Mutating a nanobody against Cas4

The target was the CRISPR-associated exonuclease Cas4 from the Terrabacteria group: MALRVSDLKQFVYCPRVVYFSYVLPVEKTPTYKMQVGREEHAALEVLESKRTLRRYGLERGERRFRVRLSSERYGLTGVLDLLIVTGRDYYPVEFKNAPGGPALHHRYQLAAYCLLVEESFRAPVRTGFLYVVPRKQVVPVPMTPSIRERVHILLARIRTMVAAEAMPPGARDRRRCRDCEYRNYCGDWT

The starting nanobody, numbered sequentially along its chain, was: QVQLQESGGGLVQAGGSLRLSCAASGRISLSLITGWYRQAPGKERELVATIYDDDIEMYADSVRGRFTIARDNAKNTVYLQMNSLNPEDTAVYYCNAAGIRLYGYRIIYYWGQGTQVTVSS

Computed backbone of the complex, before any changes:
């Protein structure tokens, strides 16, 4: 079963979002927050194309936007926001359009993209980057053995949930439920 | 060869309880993803309960509230406490554990041979 890289991020944020996407598909209406996020990504690509690479600690390289990646090995597909190529080195970048510091779910999504880039280009990816848009800050995410293992564990957890058709626990932080597109189907929003 | 060994099955009256155990031999760790599955005659194998490395538990709807999964990392053992059993719980119960192969970072799944649970009316 092929999963999307975004499913990994969503699973870490709240496992029930992925449950309602694959196990019990329900009709949903995009939230205002979700719509604004898509529009802001398009604008960021335009701005990024005009900047230097010095924010990433790089002097030169080619930018490739919206890089489509897939892997039978990992059972994953996704569209990476930005790939910076410097000679033989590859630096995946994801845009984070939220004011907080980089959260765990953003780091795991980026790590999954790093694995896909390694497979697609047959080259190691030592570090990816989160670009935190409101803070204009680039945060490196090293591809350690630990983060690689965690990505594989998370993919297995998603697959177990989907195959078993079992509803998982909801998000621990109930504030995540305020803008949730599935709150009308989930019993934990209150 | 590395193996999982289930125990604790048997015959029990409806409304009764059983506790299943899954012990790992060799280098299998039950601390990552370990679960219980069951297969009744003529049916496909289905998930009963899973416990993850962060101790989050997941249950099939048919057993939620009646069954409890637990892990003892010191003994490398996972348990399934089954309460309020009914005849529909009759099945062979299998332990399943996921591990990570160091080379290639692949998830490997290990299965026990199963233990019979029979619930009489």
């Amino acid at each position: 079963m092929a999963l999307r890289v975004s499913d990994l991020k969503q699973f870490v944020y709240c496992p029930r979002v992925v449950y309602f996407s694959y196990v019990l598909p329900v009709e949903k209406t995009p939230t205002y927050k979700m719509q604004v996020g898509r529009e802001e990504h398009a604008a960021l690509e335009v701005l990024e194309s005009k900047r230097t690479l010095r924010r990433y600690g790089l002097e030169r390289g080619e930018r490739r936007f919206r890089v489509r990646l897939s892997s039978e090995r990992y059972g994953l597909t996704g569209v990476l926001d930005l790939l910076i190529v410097t000679g033989r080195d590859y630096y995946p970048v994801e845009f984070k359009n939220a004011p907080g510091g980089p959260a765990l779910h953003h780091r795991y999504q980026l790590a999954a993209y790093c694995l896909l880039v390694e497979e697609s280009f047959r080259a190691p990816v030592r570090t990816g980057f989160l670009y935190v848009v409101p803070r204009k800050q680039v945060v490196p995410v090293p591809m350690t053995p630990s983060i690689r293992e965690r990505v594989h564990i998370l993919l297995a957890r998603i697959r177990t949930m989907v195959a078993a058709e079992a509803m998982p626990p909801g998000a621990r932080d109930r504030r995540r439920c305020r803008d949730c597109e599935y709150r009308n189907y989930c019993g934990d929003w209150t | 060869q590395v193996q999982l060994q289930e125990s604790g099955g048997g015959l029990v009256q409806a409304g009764g309880s059983l506790r299943l155990s899954c012990a790992a031999s060799g280098r299998i760790s039950l601390s990552l993803i370990t679960g219980w599955y069951r297969q009744a005659p003529g049916k496909e194998r289905e998930l009963v309960a899973t416990i993850y490395d962060d101790d989050i538990e997941m249950y099939a709807d048919s057993v939620r509230g009646r069954f409890t999964i637990a892990r003892d990392n010191a003994k490398n053992t996972v348990y399934l406490q089954m309460n309020s059993l009914n005849p529909e719980d009759t099945a062979v119960y299998y332990c399943n554990a996921a591990g990570i192969r160091l080379y290639g970072y692949r998830i490997i799944y290990y299965w026990g041979q199963g233990t019979q649970v029979t619930v009489s009316s």

All structures and binding outcomes here are computed predictions, with no measurements behind them.

Y105L/I107P was predicted to bind more loosely than the starting design, the first incumbent. In CDR3, Y105 had lain against target R148, E149 and H152, and I107 against H152 and A156. The mutant had no reliable pose, perhaps because leucine covers less of that helix and proline constrains the loop.

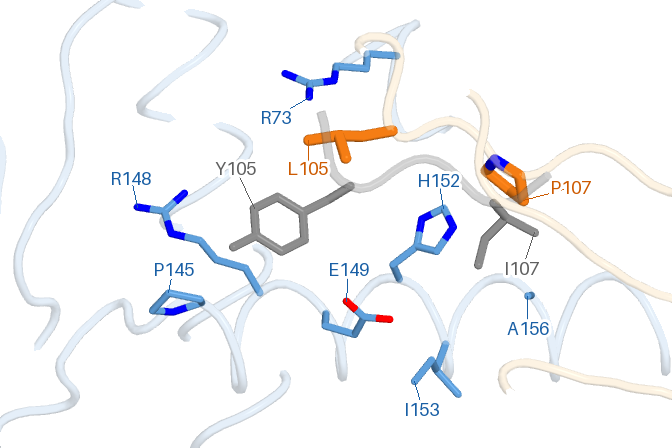
Y105L/I107P near target R148, E149, H152 and A156, with old side chains gray, new ones orange and target residues blue. Only one of the repeated predictions is pictured each time, with dashes for its possible hydrogen bonds; some don't hold up in repeat predictions, and the text doesn't count them.

As for I33R/G104L, the binder ended up worse in the prediction. I33 in CDR1 had packed against target A156 and R157, while the G104 backbone hydrogen-bonded to target R73. No dependable pose emerged. Like-charge repulsion near R157 or the loss of a flexible glycine could have been responsible.

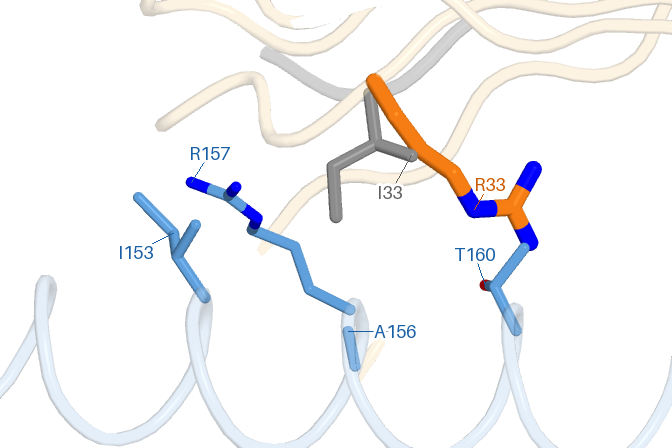
I33R laid onto the earlier pose, near target A156 and R157.

With Y52S/I56A, binding would probably be compromised. These CDR2 residues had rested on target R157 and P169, respectively. Shortening both presumably removed useful packing surface, and the complex could not be modelled with confidence.

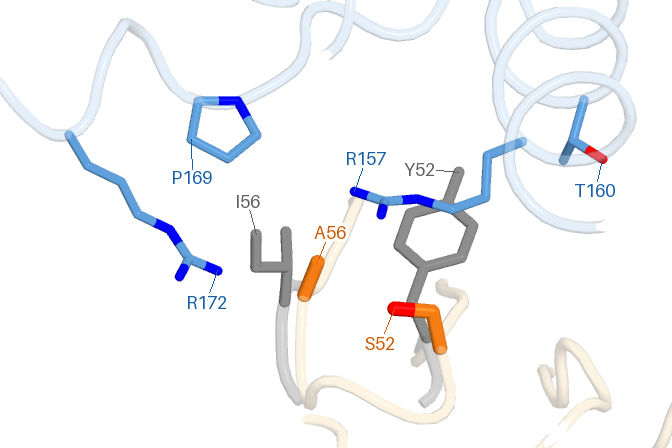
Y52S/I56A near target R157 and P169.

After Y52H alone, the binder was expected to hold on more loosely than the incumbent, and its placement was uncertain. Histidine keeps a ring, but a smaller, more polar one, which suggests that target R157 is better served by the broad face of tyrosine.

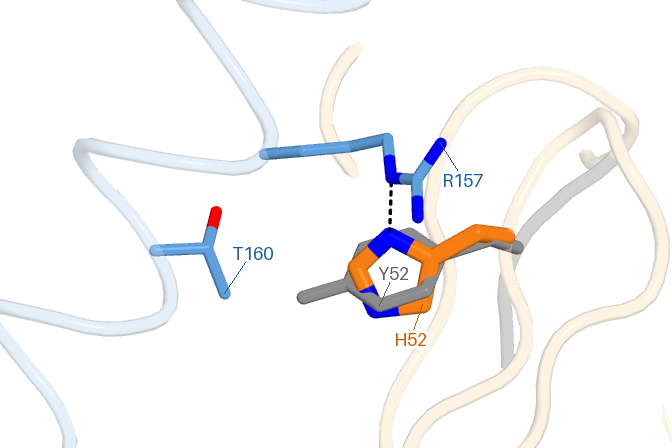
Y52H beside target R157 and T160.

L102R was strongly favorable in the prediction, and this design became the incumbent. Neither leucine nor arginine at this CDR3 position made a steady contact, although binder Y105 gained packing against target P145. Attraction to the nearby target E149 may have helped, but the contacts did not explain so large a gain.

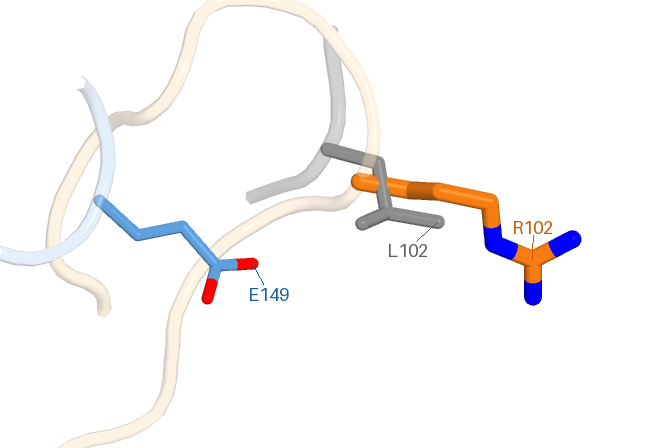
L102R with target E149.

Y59R came out as probably far looser than the incumbent. Y59 in CDR2 had only grazed target A166, and the mutant lacked a trustworthy pose. So small a contact hardly accounts for the loss; the tyrosine may have been supporting the nanobody's own structure.

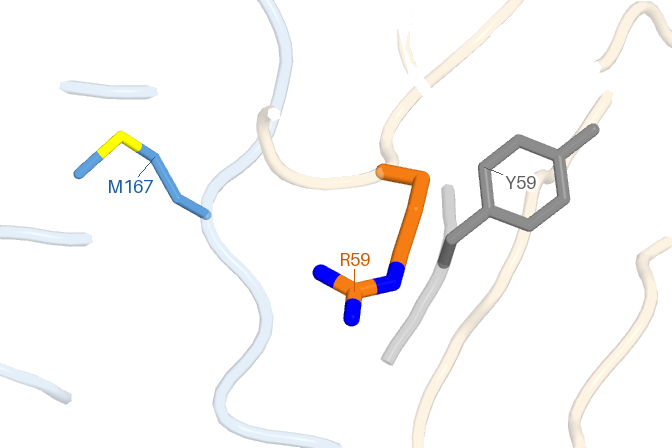
Y59R with target M167.

For L32W/Y52Q, predicted binding ended up much worse, with no convincing pose. L32 in CDR1 had packed on target I153, and Y52 on target R157. Tryptophan may have been too bulky, while glutamine gave up the aromatic face, and the two effects could not be separated.

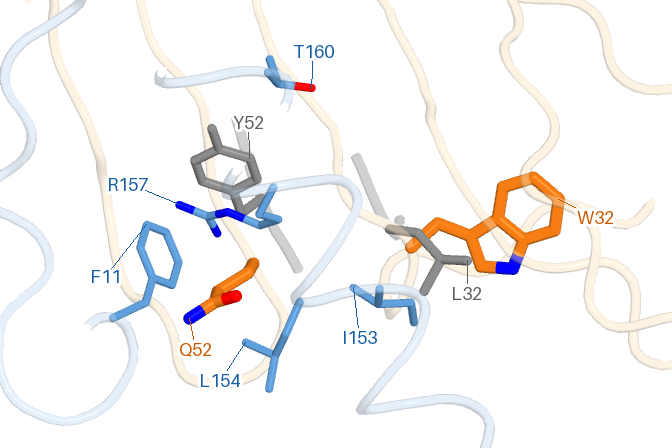
L32W/Y52Q near target I153, L154 and R157.

If T50P/D53G were made, binding would probably be badly compromised. In CDR2, T50 had only brushed target T160, but D53 had formed salt bridges with target R150 and R157. The mutant could not be placed reliably. Glycine removes that charge pairing, and proline may have distorted the strand leading into the loop.

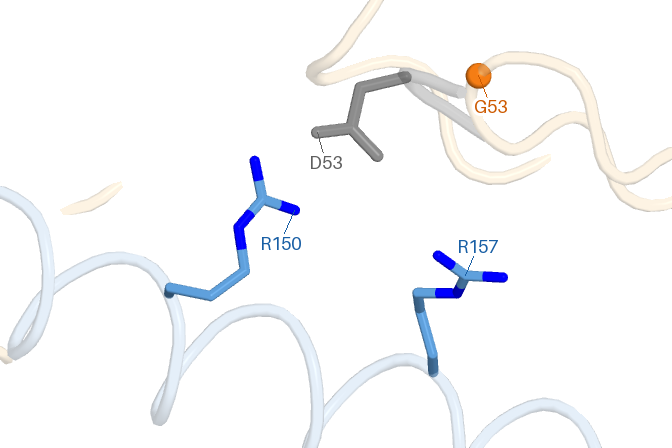
D53G laid onto the earlier pose, near target R150 and R157.

After E57D/I107Q, the modelled hold on the target was far looser, and the pose was unresolved. Binder E57 had been marginal against target P169, whereas I107 had packed on target H152 and A156. Putting a polar amide on that patch seems the likelier culprit, though it was not tested alone.

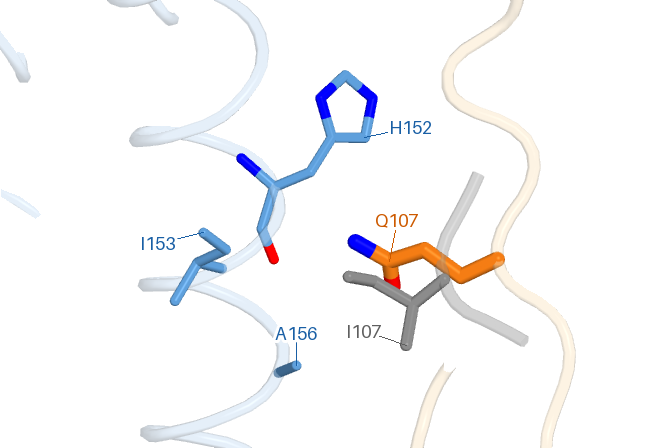
I107Q laid onto the earlier pose, near target H152 and A156.

Y105N/Y109V was computed to be strongly unfavorable and yielded no credible pose. Y105 had spanned target P145, R148, E149 and H152, while Y109, also in CDR3, had just reached target A156. Asparagine is probably too small and polar to replace so broad a contact.

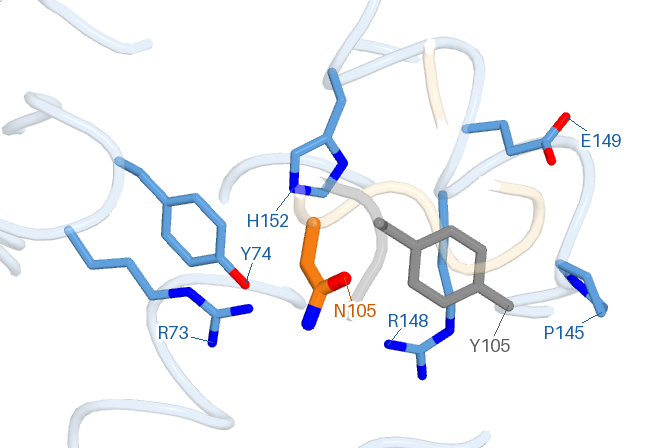
Y105N laid onto the earlier pose, near target P145, R148, E149 and H152.

Y52E/I56Q registered as probably much looser than the incumbent. The packing on target R157 and P169 gave way to an uncertain pose. Glutamate might have paired with the arginine, but in this combination charge apparently could not make up for the lost aromatic and aliphatic surfaces.

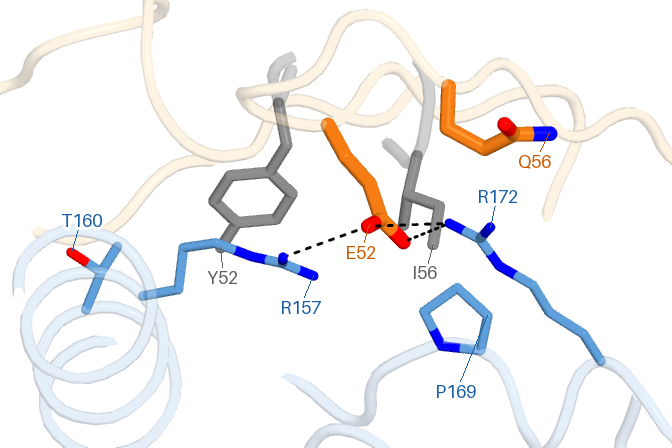
Y52E/I56Q near target R157, P169 and R172.

As for I107Y, the binder ended up far worse in the prediction, without a reliable placement. This single mutation suggests that the space by target H152 and A156 suited a compact, branched hydrophobe better than a long ring tipped with a hydroxyl.

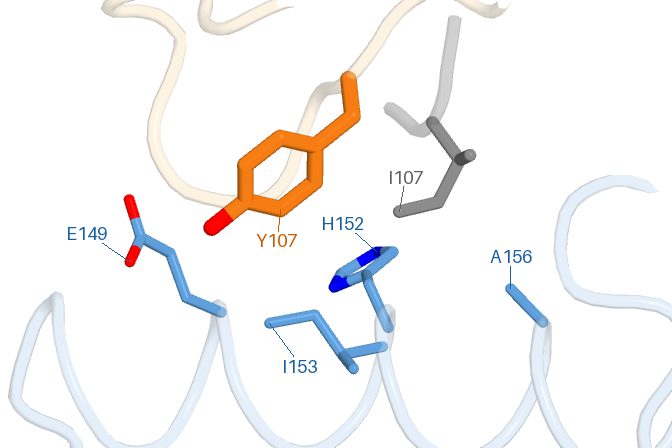
I107Y laid onto the earlier pose, near target H152, I153 and A156.

With I56T/M58L, binding would probably be improved, and both CDR2 mutations were carried forward. T56 still packed on target P169. L58 kept methionine's contacts with target M161 and P168 but lost those with T160 and A166. Binder Y52 gained a hydrogen bond to the backbone of target R157, and binder D54 gained packing on that arginine. The loop may have seated better, although neither mutation can take the credit alone.

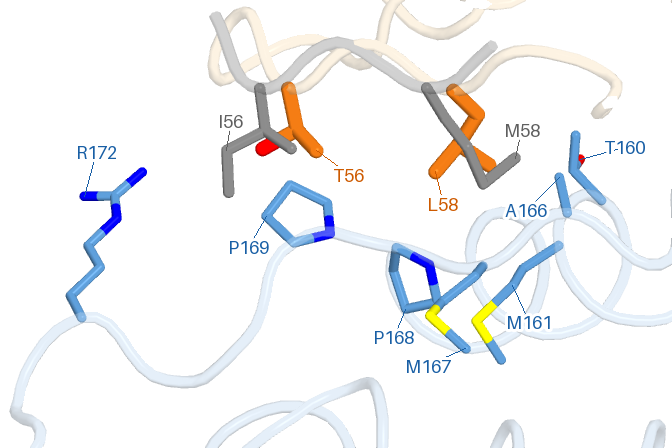
I56T/M58L near target M161, A166, P168 and P169.

After D53L/Y109R, the binder was expected to hold on far more loosely than the new incumbent, and no firm pose was found. Leucine could not replace the D53 salt bridges to target R150 and R157. Y109 had only skimmed target A156 and T160, but arginine there may have added unwelcome charge near an already basic helix.

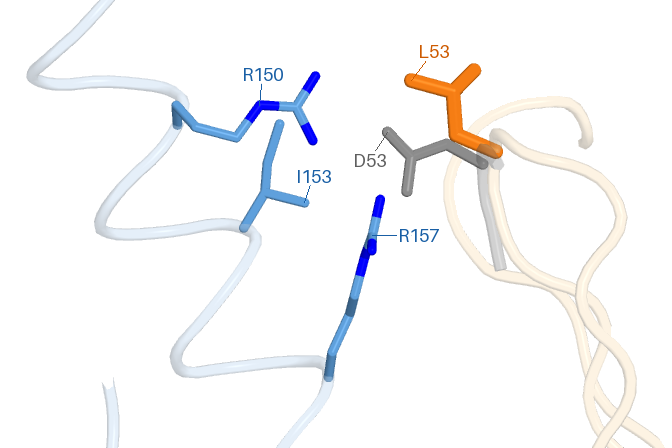
D53L laid onto the earlier pose, near target R150 and R157.

I33V/Y109N was strongly unfavorable by prediction, with the pose again in doubt. Valine trimmed a methyl group from the side chain touching target A156 and R157, and asparagine removed a ring that made little target contact. Those contacts alone did not explain the size of the drop.

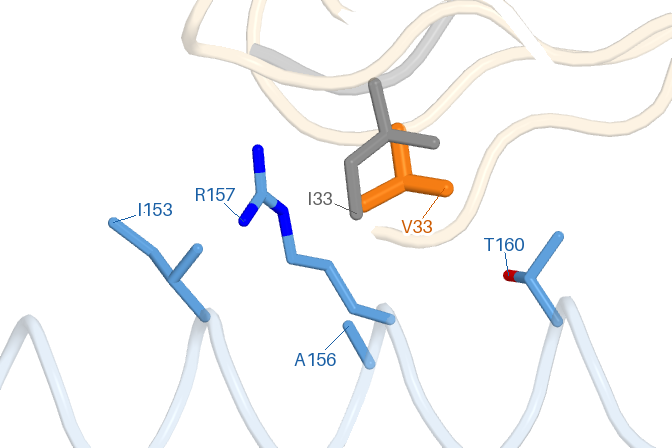
I33V near target A156 and R157.

A98Y/Y105W came out as probably tighter, and the design became the incumbent. In CDR3, A98 had made no steady contact, whereas Y98 reached target A156. W105 covered the same target P145, R148, E149 and H152 as the tyrosine had. Binder I33 shifted from target A156 and R157 to I153, binder L32 left I153, and binder I100 gained packing on H152 and I153. The larger aromatics plausibly filled out the interface, but their contributions were not separated.

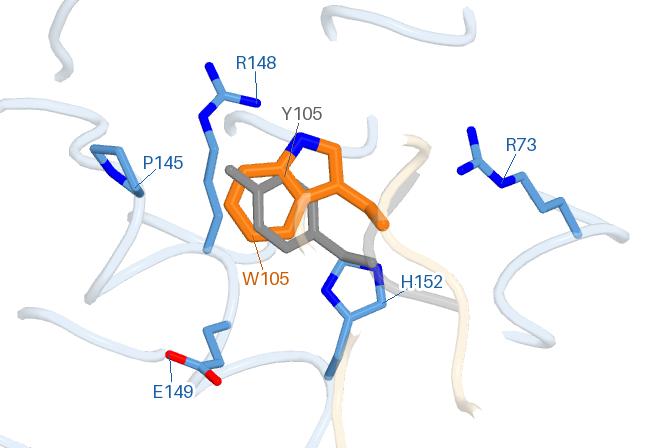
Y105W against target P145, R148, E149 and H152.

For S31F/L32G, predicted binding ended up much worse. Neither CDR1 residue had a steady contact in the incumbent, and F31 actually added packing on target E149 and I153, while G32 made none. The contacts therefore did not explain the loss; glycine may have left the loop less well supported.

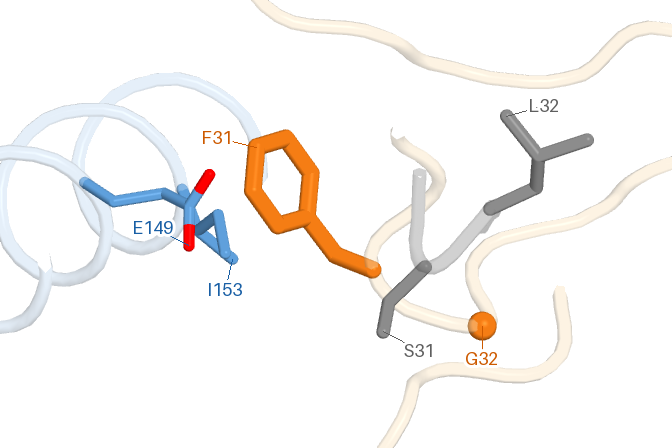
S31F/L32G near target E149 and I153.

If R102K/I107F were made, binding would probably be weakened. By now R102 packed on target P145 and formed a salt bridge with target E149, whereas lysine scarcely reached E149. F107 packed on target H152, which isoleucine now only grazed. Binder I33 regained target A156 and R157, and framework L47 gained target A163. The lost salt bridge may have outweighed these additions, though I107F could also have cost something.

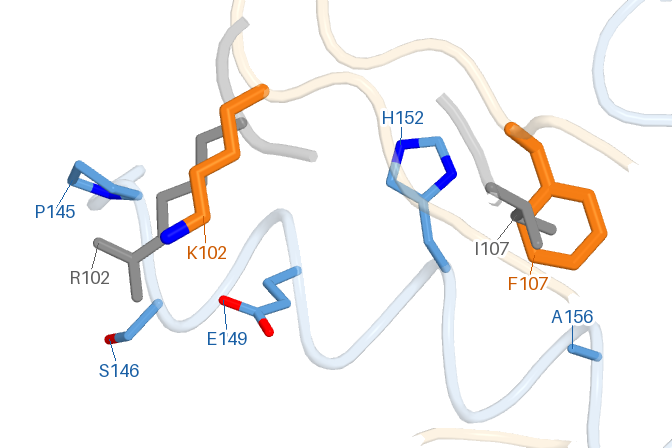
R102K/I107F near target P145, E149 and H152.

The best design overall carried I56T/M58L/A98Y/L102R/Y105W, and was predicted to bind far better than the start, with a confidently modelled interface: QVQLQESGGGLVQAGGSLRLSCAASGRISLSLITGWYRQAPGKERELVATIYDDDTELYADSVRGRFTIARDNAKNTVYLQMNSLNPEDTAVYYCNAYGIRRYGWRIIYYWGQGTQVTVSS

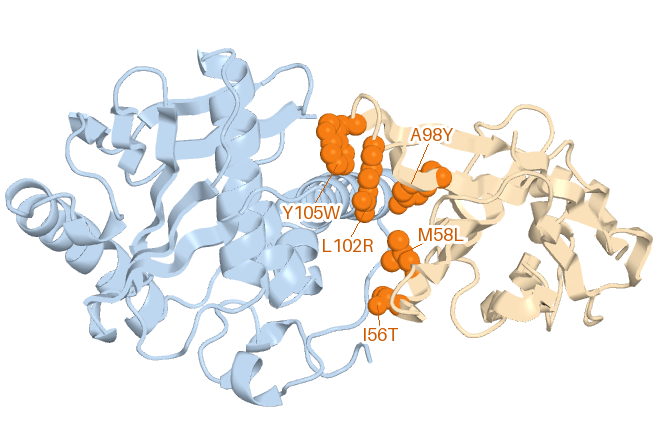
The final complex, with the target pale blue, the binder pale orange and side chains that differ from the start as orange spheres.

The predictions favor a binder that covers the target helix from P145 to A164 and reaches the loop beyond it. In CDR3, that means a large aromatic at 105 over target P145, R148, E149 and H152, and arginine at 102, the one mutation that improved predicted binding on its own, paired with target E149. Binder Y98, I100 and I33 supplied packing on target A156, H152 and I153, and the backbone of G104 bonded to target R73.

In CDR2, the predictions favor aspartates at 53 and 54 facing target R150 and R157, with tyrosine at 52 lying on R157. Threonine at 56 and leucine at 58 suited the target surface from M161 to P169 as a pair, with framework L47 resting on target T160 and A164.

They argue against replacing binder Y52, removing the charge at 53, shrinking 105, or putting tyrosine at 107, where no design bettered isoleucine, though several of these lessons rest on paired mutations. Light contact was no guarantee that a residue was dispensable, as binder Y59 showed, and added contacts did not always mean better predicted binding.